# Substitutions in a nanobody against a Paenibacillus stalk domain-containing protein

Target sequence: MSCVTPVSKQLFVPAKAAFEAKGAKFSADTKVITVTKGSNKLEFPVYKSIATLNGKHSTLNGVIVFNGIDYFVPQQAIDLIQ

Starting nanobody: QVQLVESGGGLVQAGGSLRLSCAASGSSGIILDMGWYRQAPGKQREVVATSSYSGITRYADSVKGRFTISRDNDKNTVDLQMNNLKPEDTADYYCRAFYSLSGGRYAAYWGQGTQVTVSS

Predicted complex (target, then binder):
Amino acid sequence: MSCVTPVSKQLFVPAKAAFEAKGAKFSADTKVITVTKGSNKLEFPVYKSIATLNGKHSTLNGVIVFNGIDYFVPQQAIDLIQ
Amino acid sequence: QVQLVESGGGLVQAGGSLRLSCAASGSSGIILDMGWYRQAPGKQREVVATSSYSGITRYADSVKGRFTISRDNDKNTVDLQMNNLKPEDTADYYCRAFYSLSGGRYAAYWGQGTQVTVSS
């Protein structure tokens, strides 16, 4: 019998809208999301759980996803930029 | 509650084939993206292949031409046909379903994984 397996849940937000609501500029390609605000540059490789803010790495609690239309990031990622 | 059930892993000789299957249930939300990820010991989990609700597919460079992802939106299933398997494909393979939920919320759910071992 296959068991009912508990799944882990990770909450995400649409990246472009969320970062733009914080006054940041958003751009992305198939490999990386780039967010700039003032002198700050934040980068997220797509389908990875890594963020770089001005060269400093941090680990995200979710894997970046692109659904064919929008990019999605964990809420933690939005909080990396002031 | 969302449940993801994976099957199809196992031991196979190099050059062989396996088909992984994943079925998602327990929510009426739209699954915007389903896909397969893998993790070898001591390595980060990496994307293998994904399929969007509209049928856009993506593949890791290391599997292009050998793996094929297919998705059935009516059954909420995603399958991964893995051909010409190599020892480097040995890993735990995880299904992920990315949902659009009510209230403008989005969530990813993971299965528990299925082991693929490719012997030389």

The target is a stalk domain-containing protein from Paenibacillus, possibly a single domain of it. The site combines strand residues (Lys9 to Phe12, Pro14 and Phe72) with loop residues including Val7, Tyr47, Val63 and Val65 to Gly68. Each chain is numbered sequentially, without an antibody numbering scheme.

All structures and outcomes here come from computation, and none from experiment. Each variant is compared with the working design, the best so far. Initially this is the starting nanobody, which cannot be placed reliably on the target.

## Tyr106 to Lys

The first variant puts a flexible, charged side chain in CDR3, where Tyr106 has no dependable contacts. Predicted affinity is lower. The binding position remains uncertain, so contacts cannot explain why.

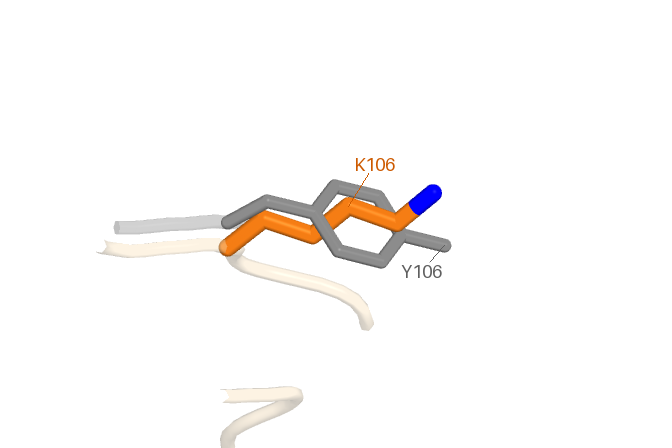
Tyr106 to Lys, with the old binder laid onto the new pose: the old side chain is gray, the new one orange, and no target residue (blue in close-ups) is near enough to be drawn. Dashes in these pictures mark polar contacts in a single prediction; the text follows the consensus of the predictions, so the two can differ.

## Thr50 to Trp

Thr50 in CDR2, also without an assignable partner, becomes a bulky tryptophan. The calculation disfavors this substitution. Again, there is no reliable complex to interpret.

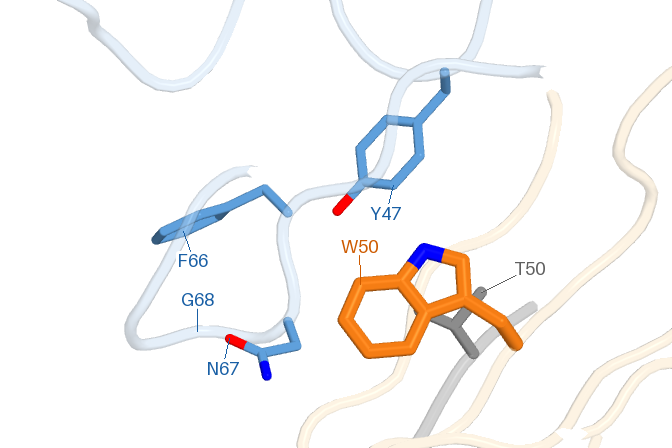
Thr50 to Trp, with target Tyr47, Phe66, Asn67 and Gly68.

## Arg96 to Val

Valine replaces CDR3 Arg96, whose contacts are likewise unresolved. The modelled interaction is essentially unchanged. Removing this charge does not settle the nanobody onto the target, and the starting sequence stays.

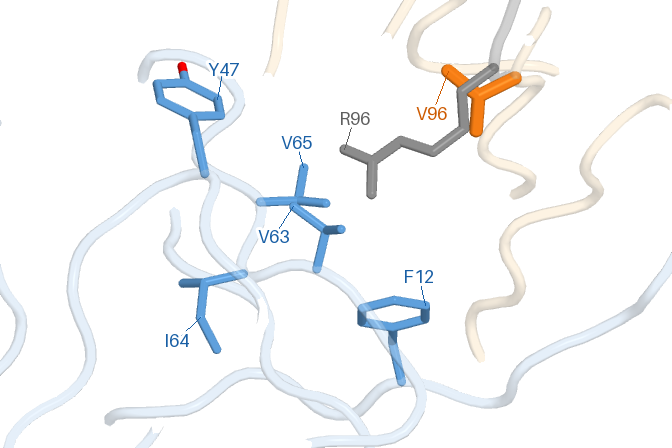
Arg96 to Val, with target Phe12, Tyr47 and Val63 to Val65.

## Arg58 to Met

Arg58 in CDR2, with no established contact, becomes methionine. The modelled interaction gets stronger. A credible pose emerges, with Met58 resting against target Tyr47, probably because a flexible, nonpolar side chain suits that ring. This variant becomes the working design.

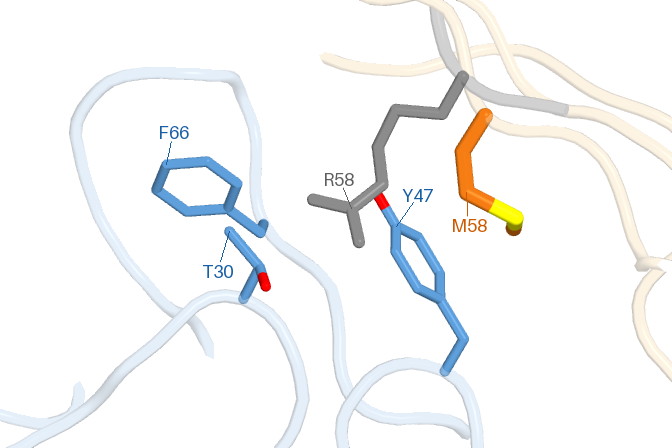
Arg58 to Met, with target Thr30, Tyr47 and Phe66.

## Tyr106 to Arg

In the working design, Tyr106 lies against target Phe12, Pro14 and Phe72, and its backbone hydrogen-bonds to that of Phe12. With arginine here, predicted affinity is far lower. The pose becomes unreliable, suggesting that a charged chain cannot replace a ring on this hydrophobic patch.

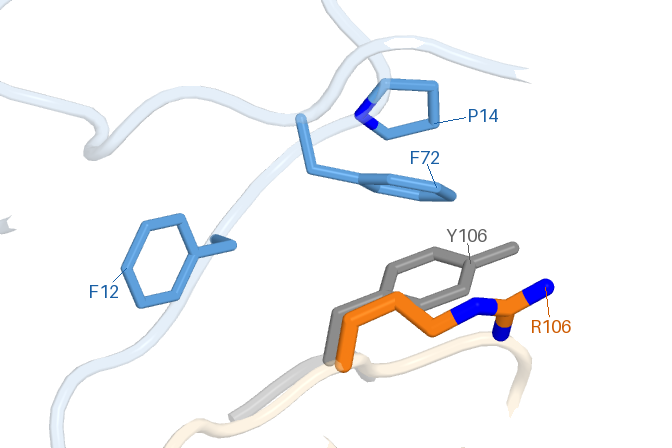
Tyr106 to Arg, with target Phe12, Pro14 and Phe72.

## Phe98 to Tyr

Phe98 in CDR3 nestles among target Phe12, Val65 and Phe72, and tyrosine adds a hydroxyl to its ring. The calculation strongly disfavors the addition. No dependable pose survives, perhaps because these nonpolar surroundings offer the hydroxyl neither room nor a partner.

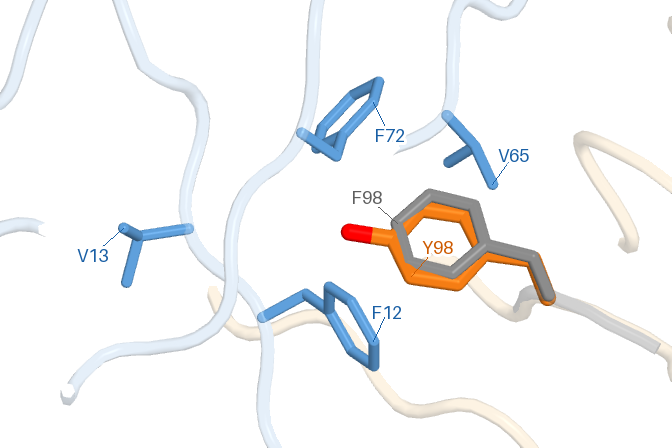
Phe98 to Tyr, with target Phe12, Val13, Val65 and Phe72.

## Tyr106 to Phe

This substitution removes the hydroxyl from the ring that covers target Phe12, Pro14 and Phe72. Predicted affinity holds steady. Phe106 keeps the same packing and backbone hydrogen bond, so the ring appears to be what matters. The working design retains tyrosine.

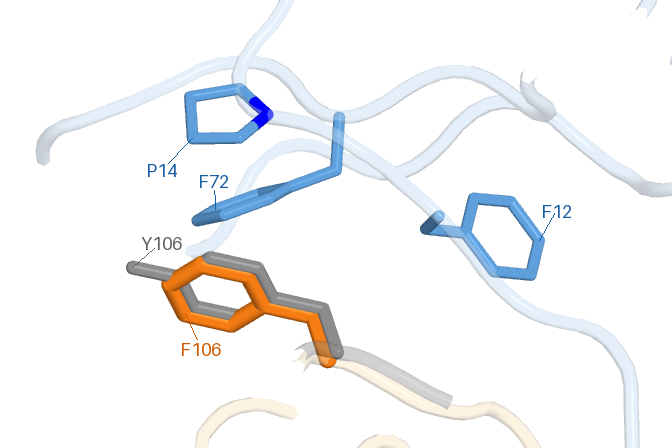
Tyr106 to Phe, with target Phe12, Pro14 and Phe72.

## Arg96 to His

Arg96 now touches target Val63 and Val65 and donates a hydrogen bond to the Val63 backbone. When histidine takes its place, the modelled interaction gets much stronger. His96 keeps only the packing against Val63, while binder Thr50 gains contact with target Tyr47.

A compact, mostly neutral ring may fit here better than a long cation, letting the nanobody settle differently. Valine did not help earlier, although it was tried before Met58, so charge removal alone is a doubtful explanation. His96 joins Met58 in the working design.

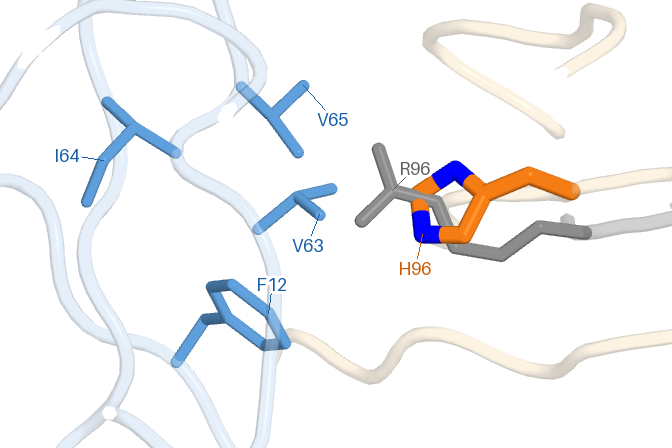
Arg96 to His, with target Phe12 and Val63 to Val65.

## Ser52 to Thr

Ser52 in CDR2 only grazes target Asn67, and threonine gives it an extra methyl group. The calculation favors this variant. Thr52 makes fuller contact with Asn67, plausibly filling a small gap while staying polar. It is carried forward.

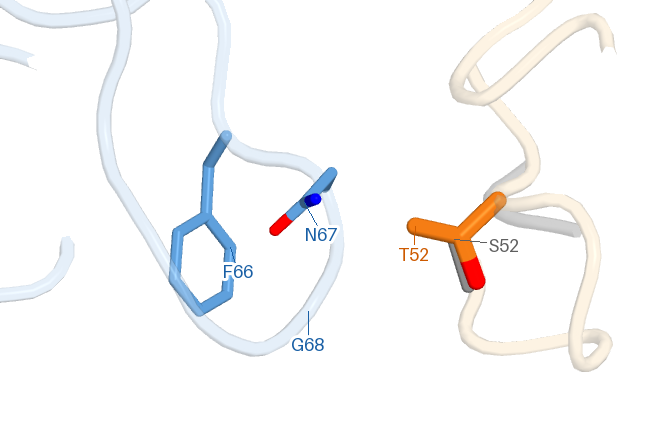
Ser52 to Thr, with target Phe66, Asn67 and Gly68.

## Phe98 to Val

A smaller hydrophobic side chain replaces the ring between target Phe12, Val65 and Phe72. Predicted affinity drops sharply. Val98 reaches only Val65, and although binder Leu32 now meets target Phe72, His96 loses its contact with target Val63. Valine seems too short to span this space.

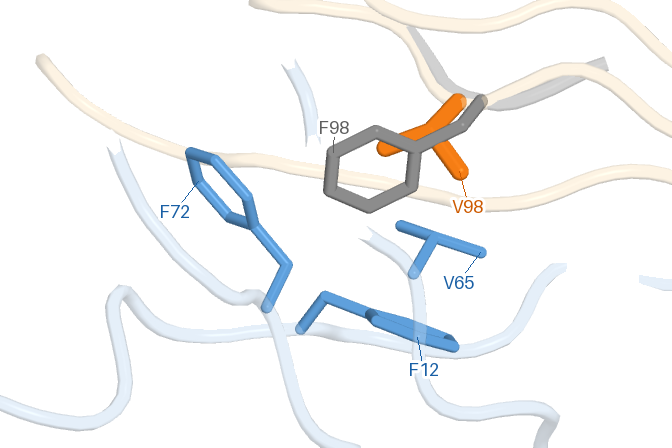
Phe98 to Val, with target Phe12, Val65 and Phe72.

## Asp33 to Lys

Asp33 in CDR1 sits against target Val65, and lysine both lengthens it and reverses its charge. The modelled interaction gets much weaker. Lys33 hydrogen-bonds to target Tyr47 and the Phe66 backbone, but its Val65 contact disappears, as does binder Thr50's contact with Tyr47. The long chain probably disturbs packing worth more than the new bonds.

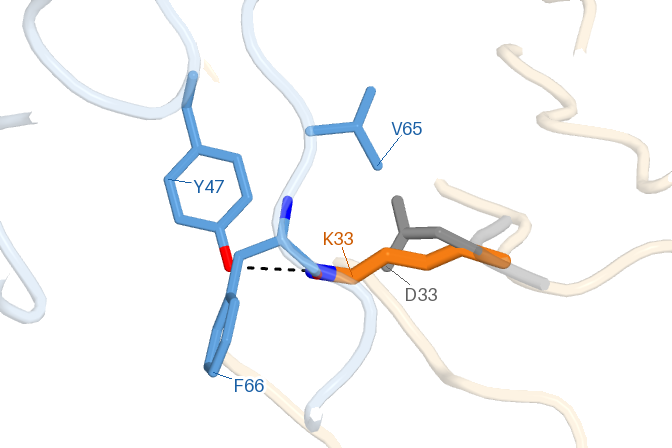
Asp33 to Lys, with target Tyr47, Val65 and Phe66.

## Asp33 to Phe

Here the aspartate beside target Val65 becomes an aromatic ring. This is heavily disfavored by the calculation. Phe33 touches target Val65, Phe66, Asn67 and Phe72, yet binder His96 comes away from target Val63. Extra bulk may prop the surfaces apart, so a residue can gain neighbors while the interface suffers.

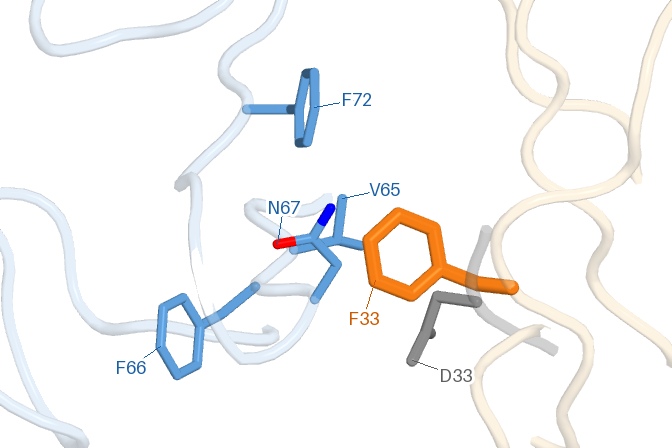
Asp33 to Phe, with target Val65, Phe66, Asn67 and Phe72.

## Phe98 to Ala

Alanine strips away the ring that contacts target Phe12, Val65 and Phe72. Predicted affinity is much lower. Ala98 scarcely reaches Val65, and binder Asp33 loses its own contact there, while binder Leu32 picks up target Phe72. Together with tyrosine and valine, this suggests a need for both phenylalanine's size and its nonpolar character.

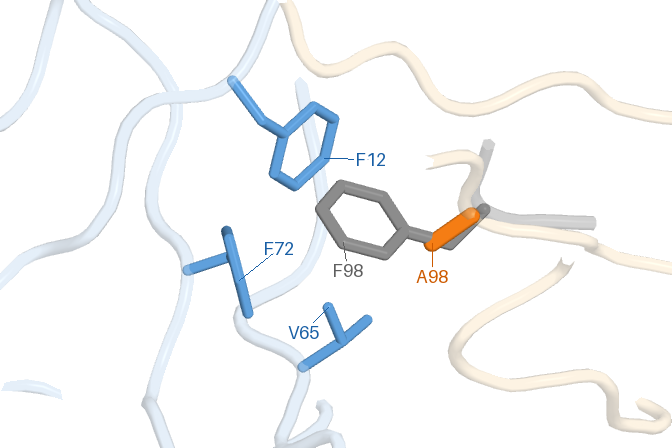
Phe98 to Ala, with target Phe12, Val65 and Phe72.

## Tyr106 to Val

The ring over target Phe12, Pro14 and Phe72 gives way to a short, branched side chain. The modelled interaction weakens greatly. The nanobody no longer has a trustworthy placement. Since phenylalanine was tolerated, the patch seems to need a broad aromatic face, beyond simple hydrophobicity.

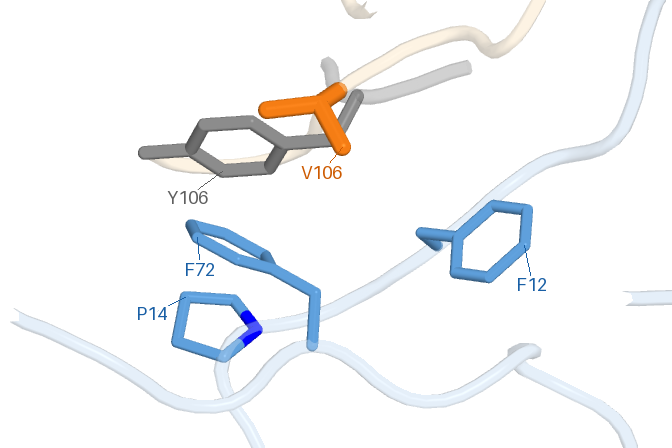
Tyr106 to Val, with target Phe12, Pro14 and Phe72.

## Asp33 to Asn

Asparagine preserves the size of Asp33, next to target Val65, but removes its charge. The calculation shows no clear preference. Asn33 keeps Val65, touches target Asn67 and hydrogen-bonds to the Phe66 backbone, without evident benefit. The negative charge appears dispensable, though Asp33 stays in the working design.

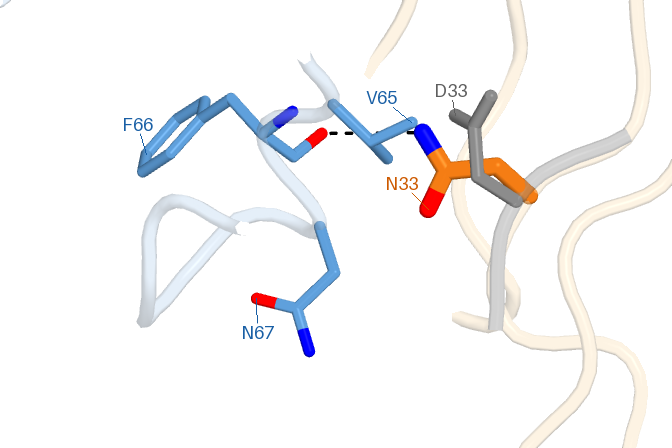
Asp33 to Asn, with target Val65, Phe66 and Asn67.

## Ala107 to Gln

Ala107 in CDR3, which contacts target Lys9, becomes a longer, polar glutamine. Predicted affinity is about the same. Gln107 leans on target Leu11 instead. Binder Ala108 loses its backbone hydrogen bond to target Gln10, while binder Arg105 no longer sits near the like charge of Lys9. These effects may cancel, and alanine is retained.

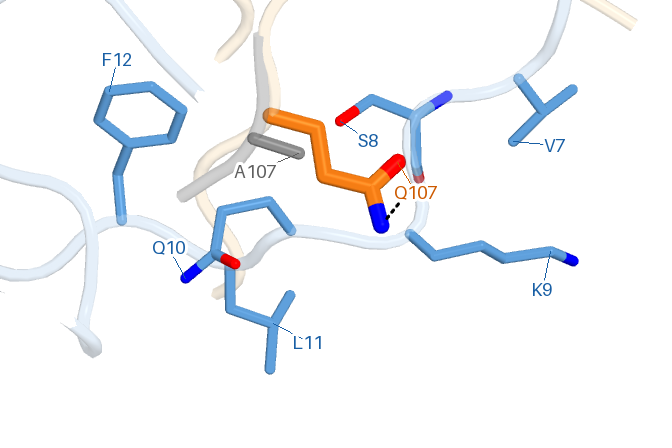
Ala107 to Gln, with target Val7 to Phe12.

## Asp33 to Ala

Asp33, still against target Val65, is trimmed to alanine. The modelled interaction hardly changes. Ala33 just brushes target Val65 and Phe66, and binder Ile56 gains contact with target Gly68. Size apparently matters more than charge at position 33, since small residues are tolerated and large ones are not. The substitution is not adopted.

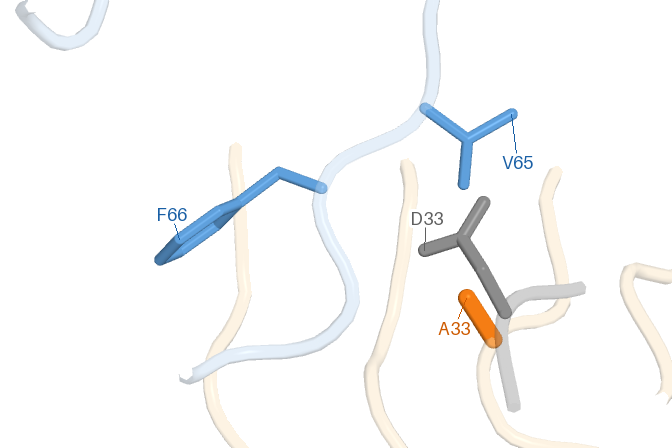
Asp33 to Ala, with target Val65 and Phe66.

## The resulting design

The best design carries Arg58 to Met, Arg96 to His and Ser52 to Thr. Its predicted affinity is far higher than that of the starting nanobody, and its interface is modelled with confidence.

Final sequence: QVQLVESGGGLVQAGGSLRLSCAASGSSGIILDMGWYRQAPGKQREVVATSTYSGITMYADSVKGRFTISRDNDKNTVDLQMNNLKPEDTADYYCHAFYSLSGGRYAAYWGQGTQVTVSS

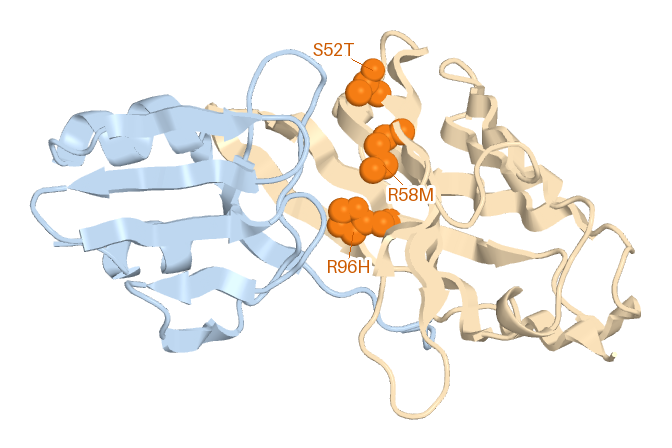
The whole final complex, with the target pale blue, the binder pale orange and side chains that differ from the start as orange spheres.

## What this target wants from a binder

The predictions favor aromatic rings on the hydrophobic patch around target Phe12 and Phe72. Binder position 98 calls for phenylalanine, which also reaches target Val65. Position 106 accepts tyrosine or phenylalanine, covering target Pro14 and pairing backbones with Phe12.

Around this core, the calculation prefers histidine at binder position 96 against target Val63, methionine at 58 against Tyr47 and threonine at 52 against Asn67. Position 33 should stay small, while 107 tolerates alanine or glutamine. Framework residues Tyr37, Val47 and Trp110 add packing around target Tyr47 and Val63, but were not varied.

The predictions argue against shrinking either key ring, adding a hydroxyl at 98, placing a positive charge at 106 or crowding position 33. Tryptophan at 50 is also disfavored, though it was tried only before a reliable pose existed. New hydrogen bonds and contacts deserve caution when they come at the expense of neighboring packing.